The target is the probable chaperone-like protein YdbL from Escherichia coli.

Target sequence: LTLDEARTQGRVGETFYGYLVALKTDAETEKLVADINAERKASYQQLAKQNNVSVDDIAKLAGQKLVARAKPGEYVQGINGKWVRKF

Starting minibinder sequence: SEEEMILEMAKEEAKKAGPEIAEEILAYYFFEFEDKGGSPEEFASAFGSPELAKKFKKYEKLVRNVPQ

Backbone model:
């Protein structure tokens, strides 16, 4: 399972806080989400250290970018916690 | 143009959201604006704020290499 396949199939969604969420409970989807989020967290930690900002601040900015670039039909979660499908 | 529409939406949505989350809304619309080929300077110019230009340049640089 690739990230692009999971996005297209509605199995994952992006958040404003920079981490992917599994929208299905099968093991394959949950493993993909865990792997991606671990890689993201490591990247955010490095950038936070290099730029002397908090990990959460980097993650929020990254999430805003990822949500902005989500393709039509993919799921994103807004600040209020509601899931919407991109148009 | 798509860029002009994004700027109008940014102004309206940030105003509706209020000051506590307005910057998060503006950052989101900045990334949409950039995805359409706009620059931090162009986005900030619509709001008449050199401080926003500096802020969004910093934001773009910080997350430039975030994978999709």
């Amino acid at each position: 399972l690739t990230l692009d396949e999971a996005r297209t199939q509605g199995r994952v969604g992006e958040t404003f806080y920079g981490y992917l969420v599994a929208l299905k409970t099968d093991a394959e989807t949950e493993k993909l989400v865990a792997d991606i989020n671990a890689e993201r967290k490591a990247s955010y930690q490095q950038l936070a250290k290099q730029n002397n900002v908090s990990v959460d601040d980097i993650a929020k900015l990254a999430g805003q970018k990822l949500v902005a670039r989500a393709k039509p039909g993919e799921y994103v979660q807004g600040i209020n916690g509601k899931w919407v499908r991109k148009f | 143009s798509e860029e002009e529409m994004i700027l109008e939406m940014a102004k309206e949505e940030a105003k509706k959201a209020g000051p506590e989350i307005a910057e998060e809304i503006l950052a989101y619309y900045f990334f949409e604006f950039e995805d359409k080929g706009g620059s931090p300077e162009e986005f900030a110019s619509a709001f008449g704020s050199p401080e926003l230009a500096k802020k969004f340049k910093k934001y773009e640089k910080l997350v430039r290499n975030v994978p999709q």

All structures and binding effects described here come from computation, not from measurement.

The first step combines E24Q, A27T, D35E and K58R, and predicted affinity rises relative to the starting design. On binder helix 2, E24 forms a salt bridge with target K60 and rests against target I79, whereas the neutral Q24 only grazes target Q64. T27, larger than alanine, turns a glancing contact with that glutamine into real packing. E35 still lies against target R69, though in this model neither it nor binder E34 keeps a salt bridge there. On helix 4, R58 just reaches target V53. Elsewhere, binder F31 and L62 gain contact with target L61, and binder Q68 with target L3.

Added packing may outweigh the lost charge pairs, but no single mutation can take the credit. All four are carried forward into the template, the best design so far, on which each new step is built.

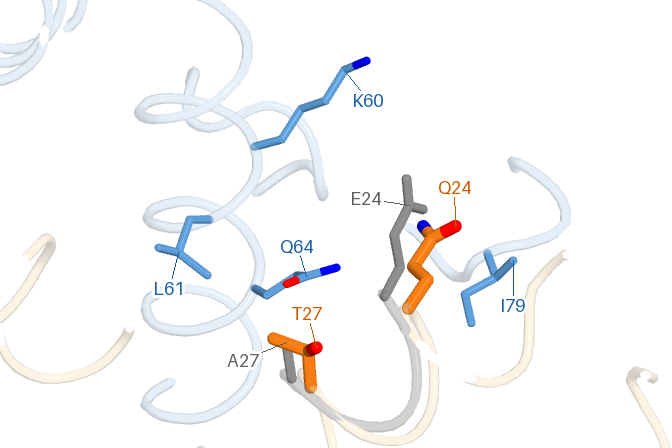
E24Q and A27T near target K60, L61, Q64 and I79, with old side chains in gray, new ones in orange and target residues in blue. Throughout, dashed lines are the polar contacts of just the one model drawn; the text goes by what most predictions agree on, which may be fewer bonds.

After F31W, E32W, Y59M and L62W, predicted binding is greatly reduced. In the template, binder F31, Y59 and L62 gather around target L61, with L62 also meeting target N51 and I58, while binder E32 pairs with target K86. The variant cannot be placed on the target with confidence, so there are no new contacts to read. Three bulky tryptophans could crowd the interface, and E32W removes a charge, but the cause remains a guess. The template stays.

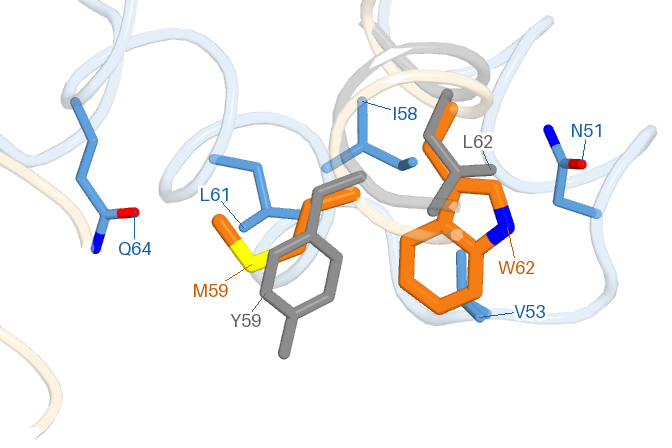
L62W and Y59M beside target N51, V53, I58, L61 and Q64.

With Q24Y, R58L, L62S and Q68Y, computed binding goes down sharply, and again no reliable complex emerges. Binder Q24 and R58 have little contact to lose. L62, however, sits in the hydrophobic patch around target I58 and L61, which a small polar serine would cover poorly. The binder's terminal Q68 touches target L3 and makes a backbone hydrogen bond with target R40. Position 62 is a suspect because it also changes in the previous step, but it is not tested alone. These mutations are dropped.

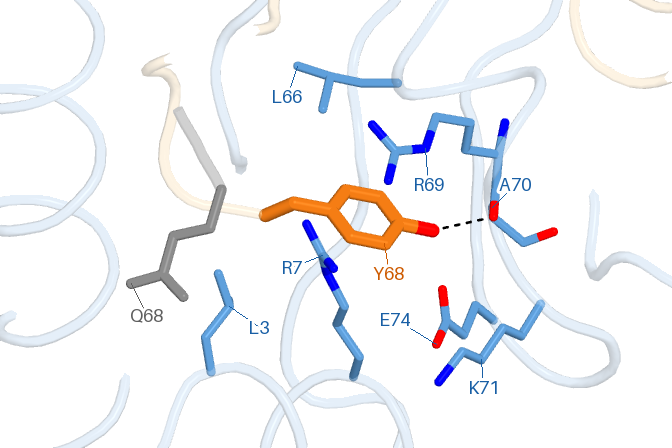
Q68Y with target residues including L3, R7, L66 and R69.

The predicted binding outlook for Y59K is negative. On binder helix 4, both the tyrosine and the lysine lie against target L61. A flexible chain ending in a charge probably covers that leucine less well than a broad ring does. The binder's tail also shifts: V66 meets target Y44 and P67 meets target E39, while Q68 leaves target L3. The template keeps Y59.

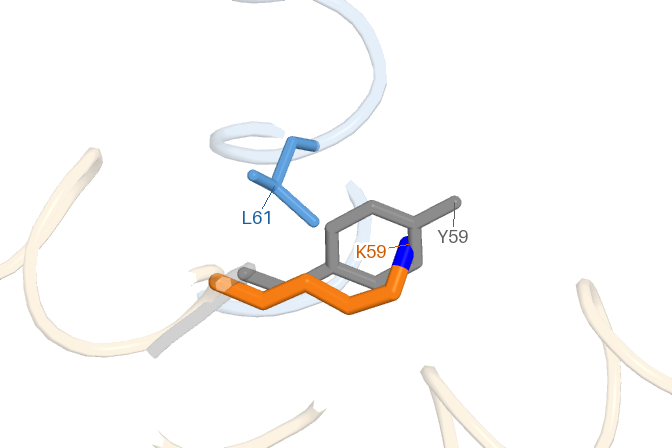
Y59K next to target L61.

Summed up briefly, the prediction for Y59F is slightly worse. Phenylalanine keeps the ring and the contact with target L61, giving up only the hydroxyl. Binder E35 gains a salt bridge with target R69, and binder Q68 trades its contacts with target L3 and R40 for a hydrogen bond to target R7. The milder loss than with lysine suggests that the ring supplies much of what this position needs, with the hydroxyl perhaps adding a little. Tyrosine stays.

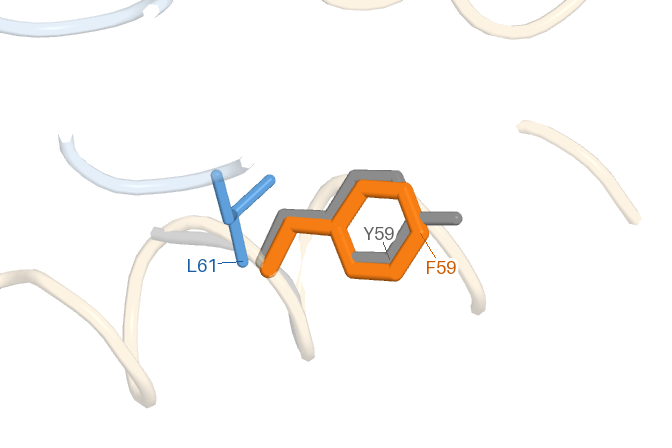
Y59F next to target L61.

For the V63L variant, modelled affinity rises slightly. Both residues, on binder helix 4, contact target L61 and A62 and make a backbone hydrogen bond with target K65, though leucine no longer packs against that lysine. Binder Y28 gains a backbone hydrogen bond with target Q64, and binder P67 settles against target Y44, while binder F31 and L62 lose touch with target L61. The longer side chain may seat the binder a little differently, for a small net benefit. V63L enters the template.

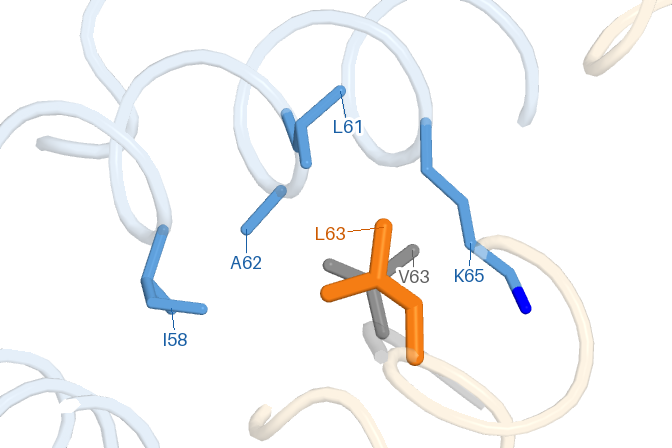
V63L among target I58, L61, A62 and K65.

Predicted binding after Y28L is reduced. From binder helix 2, the tyrosine spans a nonpolar surface formed by target F16, V67 and A68. Leucine keeps F16 but otherwise contacts target Q64 and I79. The backbone hydrogen bond with Q64 disappears, as does the packing of binder T27 against it, and new contacts from binder F31, E35 and L63 apparently do not compensate. This surface seems to prefer a large aromatic side chain, and Y28 is retained.

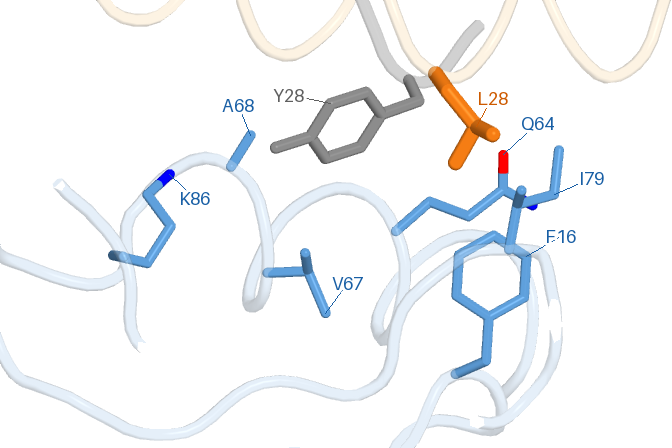
Y28L with target F16, Q64, V67, A68, I79 and K86.

With K15A, computed binding stays about where it was. Position 15 lies on binder helix 1, and neither lysine nor alanine makes a lasting contact with the target, so removing the charge plausibly matters little to the interface. The mutation is not adopted.

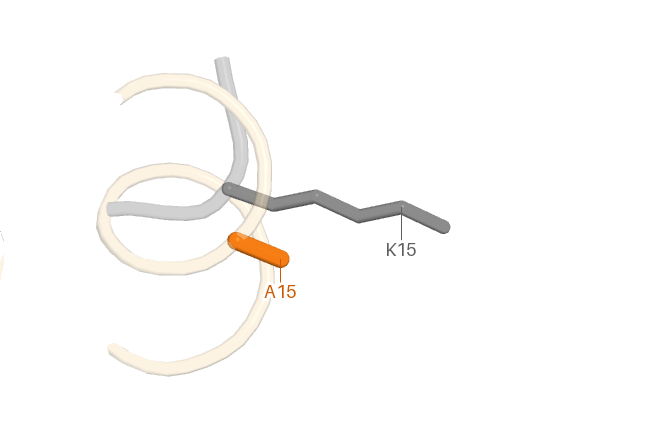
K15A on the binder, with no target residue close enough to draw.

For L7I, the predicted outlook is slightly positive. This position is also on binder helix 1, and neither isomer engages the target consistently. The contacts do not explain the gain, although a subtle change in the binder's own packing is possible. L7I joins the template.

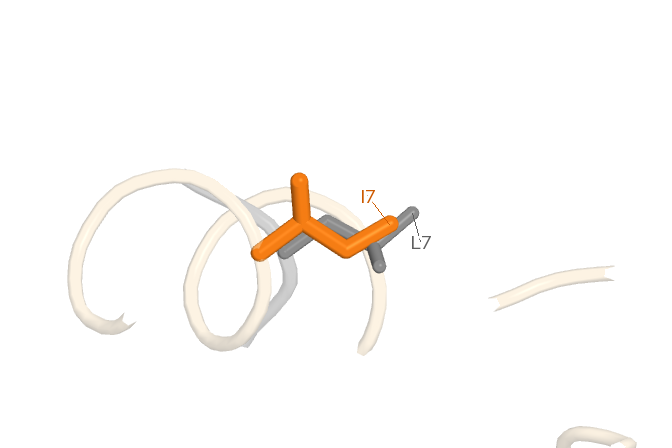
L7I on the binder, with no target residue within drawing range.

In a word, the prediction for E32M is worse. On binder helix 2, glutamate rests against target A68 and forms a salt bridge with target K86. Methionine preserves the packing but cannot pair with the lysine, which suggests that the negative charge is what counts. Other losses may contribute: binder Y28 gives up its hydrogen bond with target Q64, and binder V66 leaves target A62 and K65, although binder L63 picks up K65. The template keeps E32.

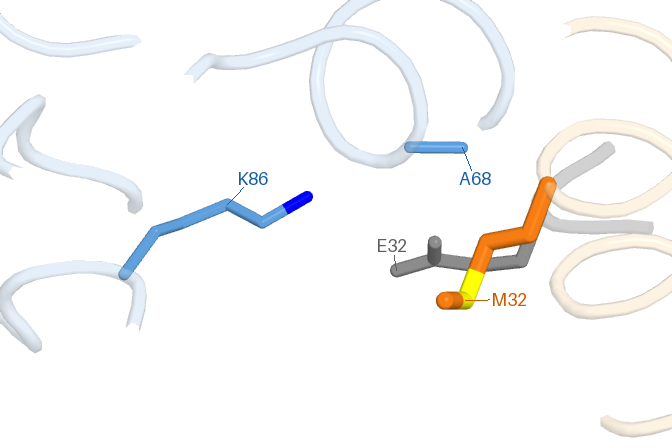
E32M beside target A68 and K86.

For the L63I variant, predicted affinity probably falls. Isoleucine keeps target L61 and the backbone hydrogen bond with target K65, but leans on that lysine in place of target A62. Binder R64 gains a backbone hydrogen bond with K65 too. Meanwhile, binder Y28 loses its hydrogen bond with target Q64, binder L62 leaves target I58, and the salt bridge that the template now has between binder E35 and target R69 breaks. Side-chain shape may matter here, though the result is uncertain. L63 stays.

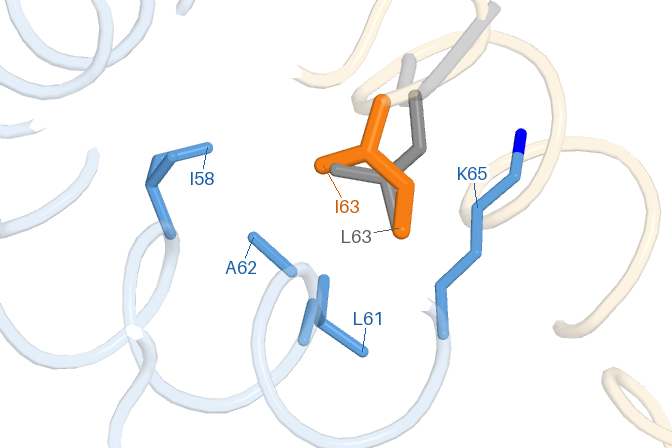
L63I among target I58, L61, A62 and K65.

After E35P, Y59K, L63V and R64A, modelled binding is much reduced, and the binder has no dependable placement. Proline could distort binder helix 2, and it cannot pair with target R69 as E35 does. Y59K is already unfavorable alone, L63V restores an earlier residue, and R64A removes a side chain from a position that only skims target K65. The first two are the likelier causes, but their shares cannot be separated. None is kept.

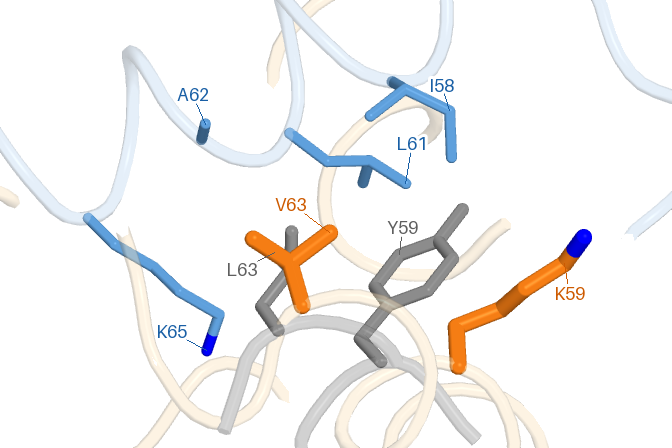
L63V and Y59K near target I58, L61, A62 and K65.

With L63V alone, predicted binding stays roughly level. Valine keeps target L61, A62 and the backbone hydrogen bond, and again packs against target K65. Nearby contacts are traded: binder F31 and L62 return to target L61, for example, while L62 leaves target I58 and binder Y28 loses its hydrogen bond. Together with the slight gain from V63L, this implies that leucine's advantage is marginal, and that valine alone is unlikely to explain the previous step's large loss. Valine also branches next to the backbone, as isoleucine does, so such branching cannot by itself account for L63I. The template is unchanged.

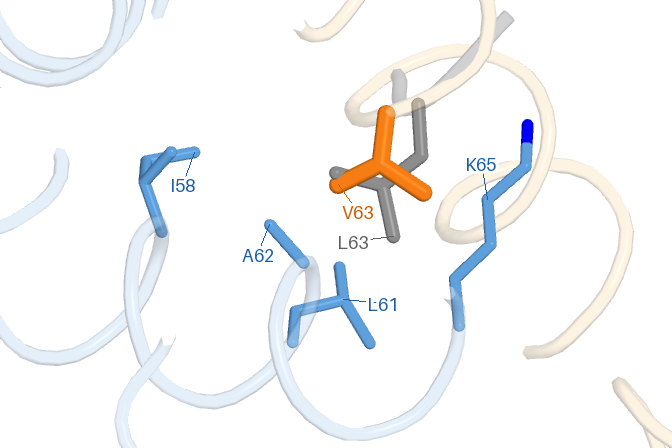
L63V among target I58, L61, A62 and K65.

The computed outlook for Y28L, S39T, Y59E and L63V together is negative. This time L28 contacts target F16, V67 and A68, as tyrosine does, but again lacks the backbone hydrogen bond with target Q64. E59 puts a charged residue against target L61. Binder loop position 39 makes no stable target contact before or after, and V63 behaves as it does alone. Binder I25 gains target I79, and binder F31 and L62 gain target L61. Earlier steps point to the two lost tyrosines as the likely cost, since touching the same residues need not mean fitting them equally well. The variant is set aside.

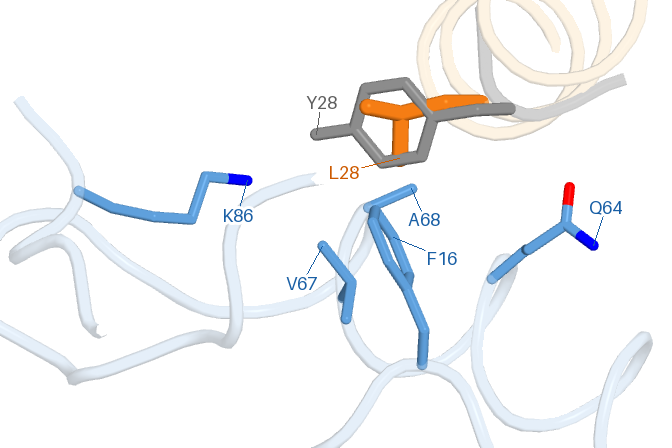
Y28L with target F16, Q64, V67, A68 and K86.

The best design overall is the template reached with L7I, which also carries E24Q, A27T, D35E, K58R and V63L. It is predicted to bind far better than the starting design, with moderate confidence in the modelled interface.

Final sequence: SEEEMIIEMAKEEAKKAGPEIAEQILTYYFFEFEEKGGSPEEFASAFGSPELAKKFKRYEKLLRNVPQ

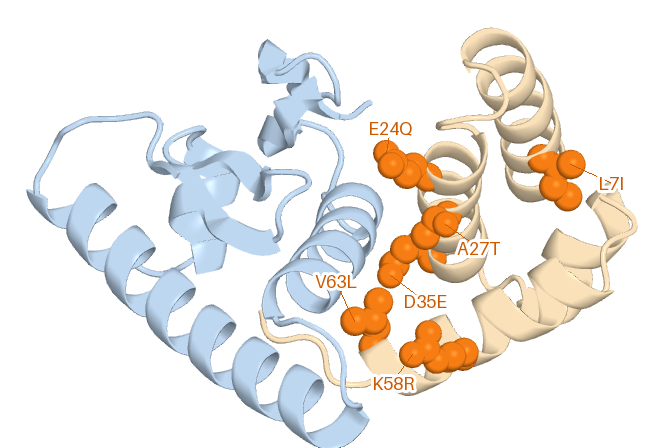
The whole final complex, with the target in pale blue, the binder in pale orange and side chains that differ from the start as orange spheres.

The predictions favor a binder that covers YdbL's nonpolar patches with two helices and matches the positive charges nearby. On helix 2, they favor tyrosine at 28 against target F16, V67 and A68, and glutamate at 32 opposite target K86. Binder T27 and F31 against target Q64, and binder E35 against target R69, complete that face, though none is tested alone.

On helix 4, the patch around target I58, L61 and A62 appears to suit an aromatic residue at 59, preferably tyrosine, and leucine or valine at 63. Binder L62 covers the same patch, and the tail from V66 to Q68 extends the interface to target L3, R40 and Y44, but their individual value is unproven. The predictions argue against a charge at 59, leucine at 28, loss of the acid at 32 and probably isoleucine at 63. On the weaker evidence of combined mutations, they also discourage several interface tryptophans at once, serine at 62 and proline in helix 2.